Designing a minibinder against an archaeal PIN domain protein

The target is a PIN domain-containing protein from Candidatus Aenigmatarchaeota archaeon.

Target sequence: MAVKILLDTNFLLDMIRFKINFEDFYPDEKIEFFVSSSTINELKSISNKKTKEGRLALVALKMIENDGIKVVDSMKDRVDEDLIELAKNKNFIVATNDKDLRKKLKINNIKTICLKYKKRIEVVE

Starting binder: MRIFSNFLRFVRRDPRYRREFREIARDELAYYDLLAVIVEGAPNARSAEEMERIFARLHDEFLAAHREYLRRQ

This is the structural model for those sequences.
Amino acid sequence: MAVKILLDTNFLLDMIRFKINFEDFYPDEKIEFFVSSSTINELKSISNKKTKEGRLALVALKMIENDGIKVVDSMKDRVDEDLIELAKNKNFIVATNDKDLRKKLKINNIKTICLKYKKRIEVVE
Amino acid sequence: MRIFSNFLRFVRRDPRYRREFREIARDELAYYDLLAVIVEGAPNARSAEEMERIFARLHDEFLAAHREYLRRQ
């Protein structure tokens, strides 16, 4: 059974920025990565900037297009509500470093994944 | 994200590239530009073995990225 992980925008950018090989932490698991359509739109907006962050967002968009990240349609206008609703409806673990969002996800019995010290993946149940 | 993971796995382990990759990786822009090339150029690199075969084709792009890094130092 595949582990389905919904990546928030900043988590995806941080994985790339810090060269996190997520799959090395779970070598025996089949993992499916997802982003919301809201994340696509946010990445497109960031990518318009002539900055290091803009270039990073372009790489993230290319990874979504070419490297097996699936896109799900957003269900809510507000990002934190959308991630909670998507995780409930599609049985996602949510990958995010946002502490307030992780508290909301925990209240809703949704597992989260975060990055510790820019190098380590941690699952929080 | 098998392309990304297999690329990192390959360049960190291979003695032909790991020193050069560490140097490229210190320059965020060079690193992002290299990743864009790899992700677009290796769409079927779903294993380390496939990445190695495909990377032989991308070898010149990798060395060009390293040369650009050195020029900017």
């Amino acid at each position: 059974m595949a582990v389905k992980i919904l990546l928030d925008t900043n988590f995806l950018l941080d994985m790339i920025r810090f060269k996190i090989n997520f799959e090395d932490f779970y070598p025996d698991e089949k993992i499916e990565f997802f982003v919301s359509s809201s994340t696509i739109n946010e990445l497109k907006s960031i990518s318009n900037k002539k900055t290091k962050e803009g270039r990073l967002a372009l790489v993230a968009l290319k990874m979504i297009e070419n490297d097996g990240i699936k896109v799900v349609d957003s269900m809510k206008d507000r990002v934190d509500e959308d991630l909670i609703e998507l995780a409930k409806n599609k049985n996602f673990i949510v990958a995010t470093n946002d502490k307030d969002l992780r508290k909301k996800l925990k209240i809703n019995n949704i597992k989260t994944i975060c990055l510790k010290y820019k190098k380590r993946i941690e699952v929080v149940e | 994200m098998r392309i990304f993971s297999n690329f990192l796995r390959f360049v960190r382990r291979d003695p032909r590239y790991r020193r050069e990759f560490r140097e490229i990786a210190r320059d965020e822009l060079a690193y992002y530009d290299l990743l864009a090339v790899i992700v677009e150029g290796a769409p079927n690199a779903r294993s380390a073995e496939e990445m190695e075969r495909i990377f032989a084709r991308l070898h010149d792009e990798f060395l060009a990225a390293h040369r650009e890094y050195l020029r900017r130092q």

Every structure and every change in binding described here is a computed prediction, not a measurement.

The first step substitutes R to A at binder position 2 and D to F at position 33, and scores far below the starting design, which remains the parent, the design to beat. The variant finds no reliable placement on the target. In the parent, R2 hydrogen-bonds to target D67 through its backbone, which alanine could also do, while D33 in helix 3 forms a salt bridge with target R55. Losing that charge pair is a plausible cost.

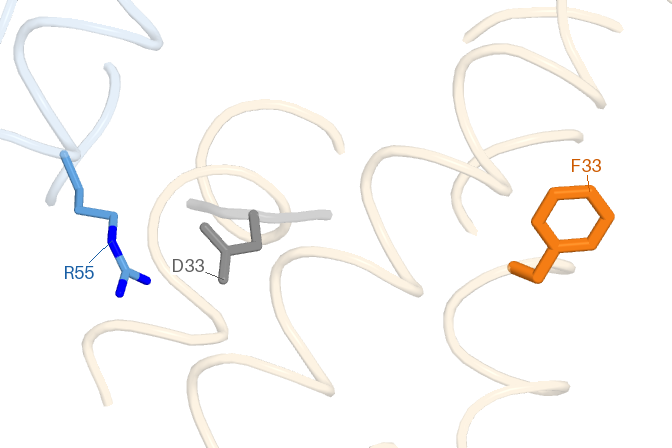
D to F at position 33, overlaid on the parent's pose near target R55, with the old side chain gray, the new one orange and target residues blue. Throughout, dashed lines are the polar contacts of just the one model drawn; the text counts only contacts that most of the models share.

With A to I at position 36 and A to R at position 64, the design scores above the parent. In helix 3, A36 rests against target K62, whereas the larger isoleucine reaches target L58 and V59. Binder Y32 also gains V59, although Y31 stops packing against target I16. Position 64, in helix 4, makes no lasting contact in either form, so better coverage of a hydrophobic patch is the likelier explanation. Both substitutions carry forward.

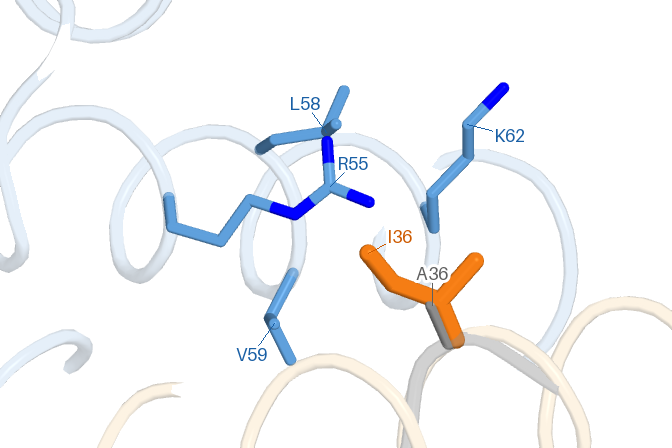
A to I at position 36, with target R55, L58, V59 and K62.

Changing R to A at position 12 and Y to E at position 32 gives a variant that scores far below the new parent. No dependable binding arrangement emerges. Alanine cannot supply the hydrogen bond from R12 to the backbone of target K19, and glutamate puts a charge where the tyrosine ring lies against target R55, L56 and V59. Either loss could matter, and the parent stands.

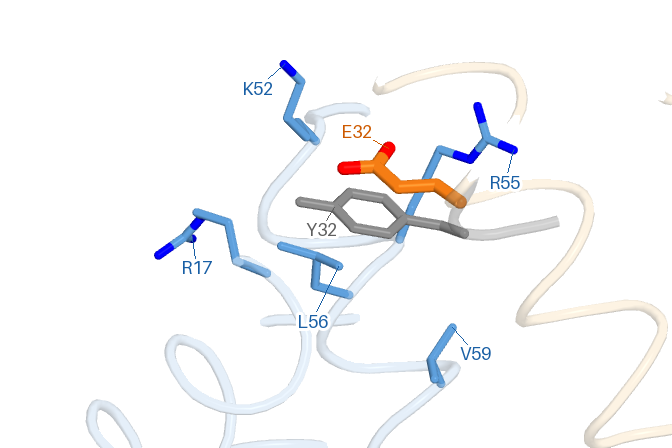
Y to E at position 32, with target R17, K52, R55, L56 and V59.

The next step, F to Y at position 4 with Y to G at position 32, scores below the parent and is dropped. Y4 keeps target M63, trades packing against target I16 for I20, and adds hydrogen bonds to the target backbone at M15 and I20. Glycine, however, gives up nearly all the packing of Y32, and the binder's salt bridges to target D24 and K52 disappear. These losses may outweigh anything the new hydroxyl offers.

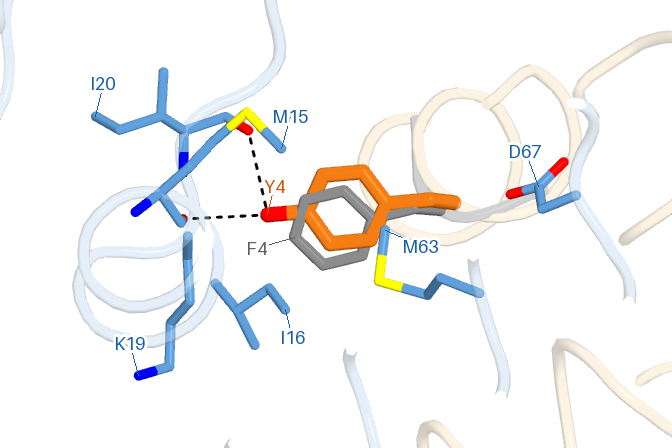
F to Y at position 4, with target M15, I16, K19, I20, M63 and D67.

Substituting M to P at position 1 and R to W at position 46 leaves the design scoring far below the parent. Its position on the target becomes uncertain, and neither change is kept. R46 lies in a loop without steady target contact, so suspicion falls on M1, which nestles among target M15, F33, M63 and I69. Proline's short, rigid ring probably cannot fill that hydrophobic site.

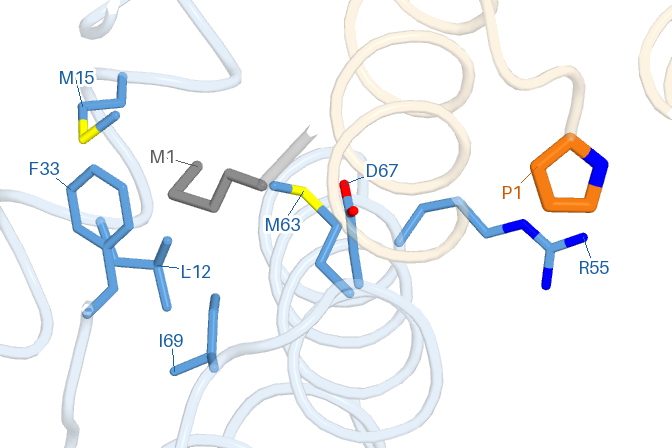
M to P at position 1, overlaid on the parent's pose, with target L12, M15, F33, R55, M63, D67 and I69.

A variant with I to R at position 3 and R to H at position 9, both in helix 1, scores below the parent and is set aside. R3 preserves isoleucine's packing and backbone hydrogen bond with target D67. Histidine, shorter than arginine and mostly uncharged, loses the salt bridge to target D24 and only grazes target N21, making position 9 the more evident weakness.

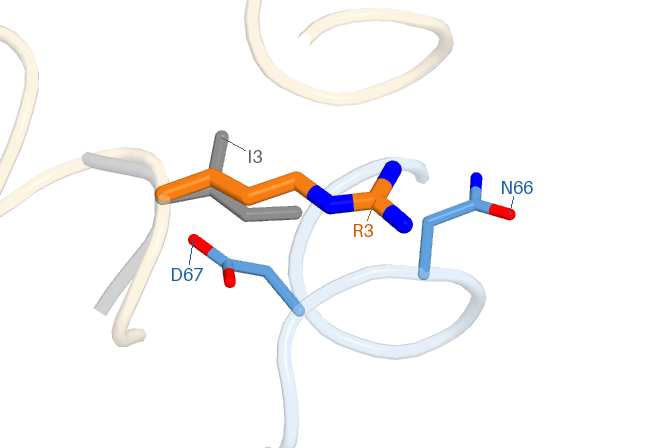
I to R at position 3, with target N66 and D67.

M to Y at position 1, paired with L to K at position 8, scores far below the parent. Tyrosine still meets target M15, F33 and M63 and adds hydrogen bonds, but misses I69. Lysine hardly engages target K19 and N21, where leucine packs, and binder S5, R9 and R12 each lose a polar contact. Helix 1 seems to seat less well, and the pair is discarded.

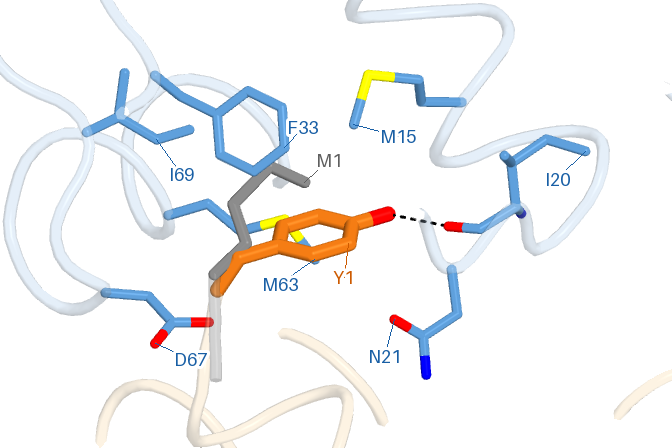
M to Y at position 1, with target M15, I20, N21, F33, M63, D67 and I69.

When I to F at position 3 accompanies F to L at position 4, the result scores far below the parent, which is retained. Both backbones still hydrogen-bond to target D67, but F3 no longer packs against it, and L4 holds target M63 without reaching I16. Side-chain shape apparently matters here even when hydrophobic character and backbone bonds are preserved.

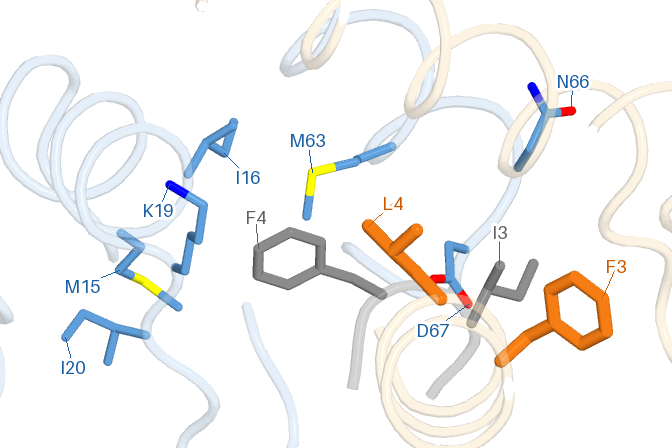
F to L at position 4 and I to F at position 3, with target M15, I16, K19, I20, M63, N66 and D67.

Another step combines M to L at position 1 with L to K at position 8; it scores far below the parent and goes no further. L1 touches the same hydrophobic residues as methionine, yet the backbone hydrogen bonds from binder positions 1 through 4 to target D67 vanish, and K8 only brushes target K19. A new salt bridge from R2 to target E23 does not compensate. Because the tyrosine and leucine variants at position 1 share K8, neither replacement can be judged alone.

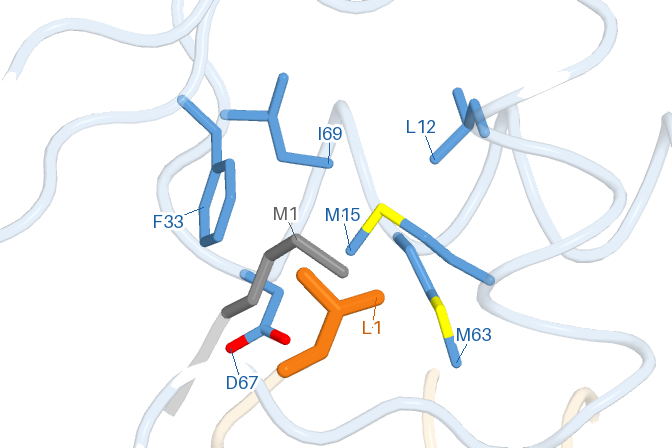
M to L at position 1, with target L12, M15, F33, M63, D67 and I69.

Introducing I to L at position 3 and S to P at position 5 yields a design scoring far below the parent. L3 keeps its backbone bond to target D67 but loses the packing. S5 hydrogen-bonds to target N21 through both backbone and side chain; proline, with neither an amide hydrogen nor a hydroxyl, loses both bonds, which probably loosens the start of helix 1. Neither substitution is adopted.

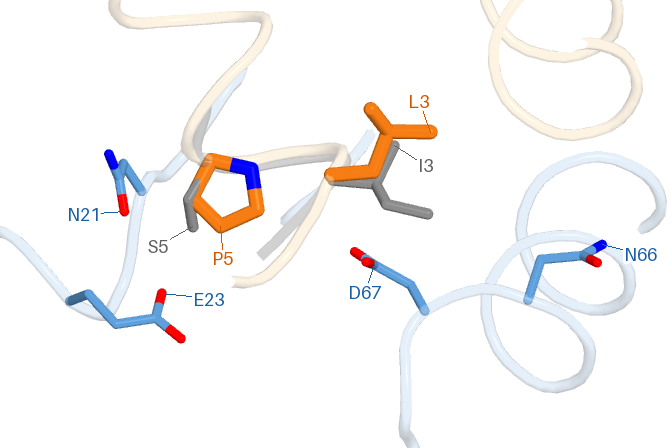
I to L at position 3 and S to P at position 5, with target N21, E23, N66 and D67.

R to S at position 9 and L to D at position 29 together score below the parent and are left behind. Serine exchanges the salt bridge with target D24 for a hydrogen bond to target N21. In helix 3, L29 lies against target K52 and R55, but aspartate scarcely reaches them despite its complementary charge, and binder E28 loses its salt bridge to K52. The long hydrocarbon stems of these basic residues may be better served here by a nonpolar partner.

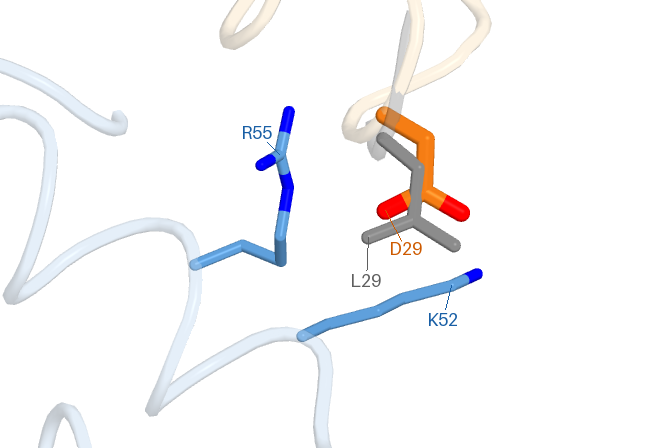
L to D at position 29, with target K52 and R55.

With F to W at position 10 and V to I at position 39, the variant scores far above the parent. V39 contacts only target K62, while isoleucine, one carbon larger, also reaches target M63, a residue already touched by binder M1 and F4. Binder Y32 gains target K52 as well. Fuller hydrophobic packing is a reasonable explanation, although W10, which like F10 has no steady target contact, might help through the binder's own fold. Both substitutions enter the parent.

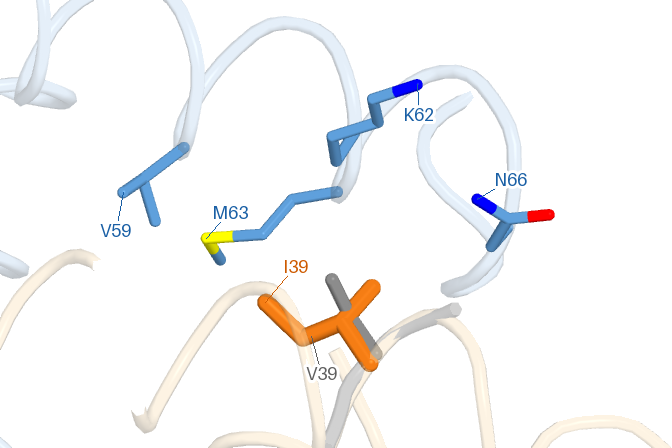
V to I at position 39, with target V59, K62, M63 and N66.

On this background, R to Q at position 9 with E to Y at position 40 scores far below the parent and is rejected. Q9 hydrogen-bonds to target E23 instead of pairing with D24, although binder R12 takes over that salt bridge. Y40 lies against target K62 and N66 but offers K62 only a hydrogen bond in place of a salt bridge. Neutral partners appear to be poor replacements at one or both positions.

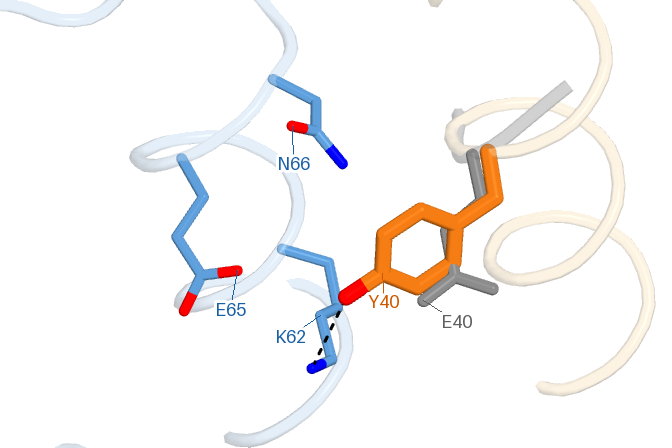
E to Y at position 40, with target K62, E65 and N66.

The design bearing S to F at position 5 and R to S at position 9 scores far below the parent, which stays in place. Phenylalanine gains packing with target M15, I20, N21 and M63, but sacrifices serine's hydrogen bonds to N21. Binder R2 and I3 lose their backbone bonds to target D67, and S9 gives up the salt bridge to target D24. The added bulk may shift helix 1 away from its polar anchors.

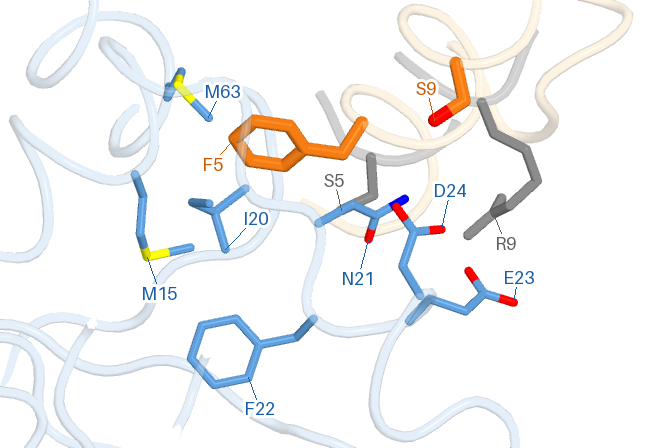
S to F at position 5 and R to S at position 9, with target M15, I20, N21, F22, E23, D24 and M63.

Substitutions of F to M at position 21 and L to V at position 35 score below the parent and are not retained. In helix 2, the F21 ring leans on target K19, which methionine only skims. V35 still meets target V59, but binder Y32 loses target K52, and I39 swaps target K62 for N66. The smaller side chains plausibly give a looser fit.

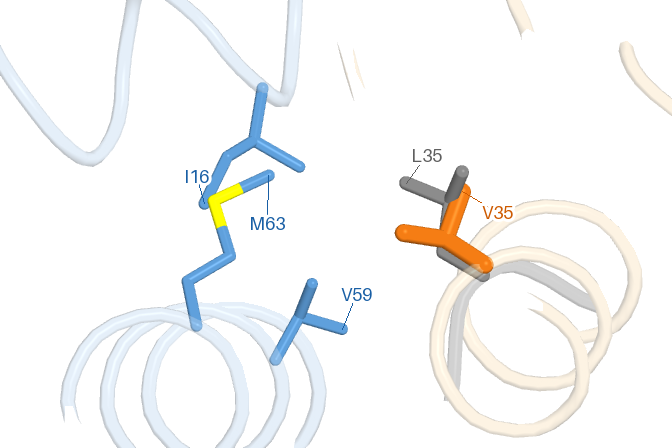
L to V at position 35, with target I16, V59 and M63.

A step pairing I to L at position 3 with R to Y at position 12 scores far below the parent and is dropped. Leucine again fails to pack against target D67, and tyrosine does not reproduce arginine's hydrogen bond to the backbone of target K19. Binder F4, Y32 and I36 also lose contacts, suggesting that the disturbance spreads across the interface.

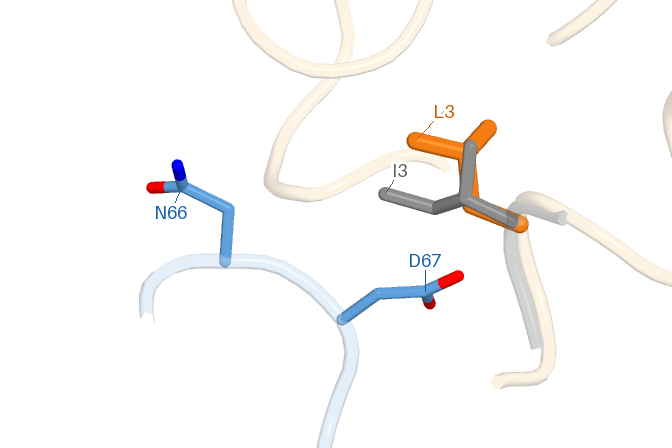
I to L at position 3, with target N66 and D67.

The best design overall carries F to W at position 10, A to I at position 36, V to I at position 39 and A to R at position 64. It scores far above the starting binder, and its interface is predicted with confidence.

Final binder: MRIFSNFLRWVRRDPRYRREFREIARDELAYYDLLIVIIEGAPNARSAEEMERIFARLHDEFLRAHREYLRRQ

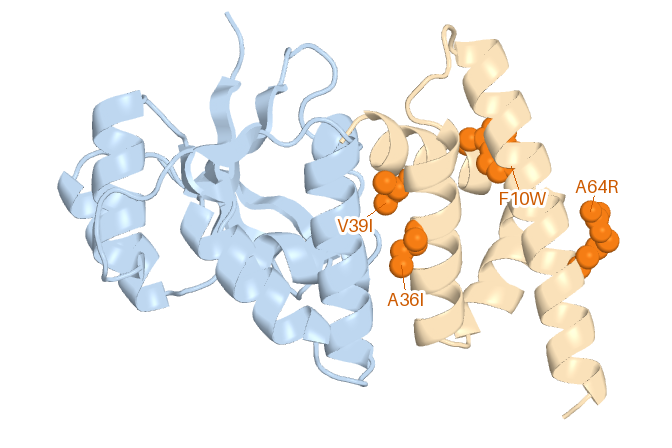
The final complex, with the target pale blue, the binder pale orange and side chains that differ from the start as orange spheres.

The predictions favor a binder that holds this target mainly through its N-terminal segment and helix 3. At the N-terminus, they favor methionine at position 1 and phenylalanine at 4 against the hydrophobic site around target M63, isoleucine at 3, and a backbone positioned to bond with target D67. A small hydrogen-bonding serine at 5 suits target N21, arginine at 9 pairs with target D24, and binder L8, R12, F21 and Y31 surround target K19.

Along helix 3, the favored side chains are leucine at 29 and 35, tyrosine at 32 and isoleucine at 36 and 39, covering the target helix from K52 to M63. Acidic residues at binder positions 28, 33 and 40 complement target K52, R55 and K62. Since substitutions come in pairs, these individual preferences remain inferences. Predicted binding improves in designs that modestly enlarge aliphatic side chains on helix 3, and it argues against removing salt bridges, shrinking or charging the packing residues, and placing proline or new aromatic bulk near the N-terminus.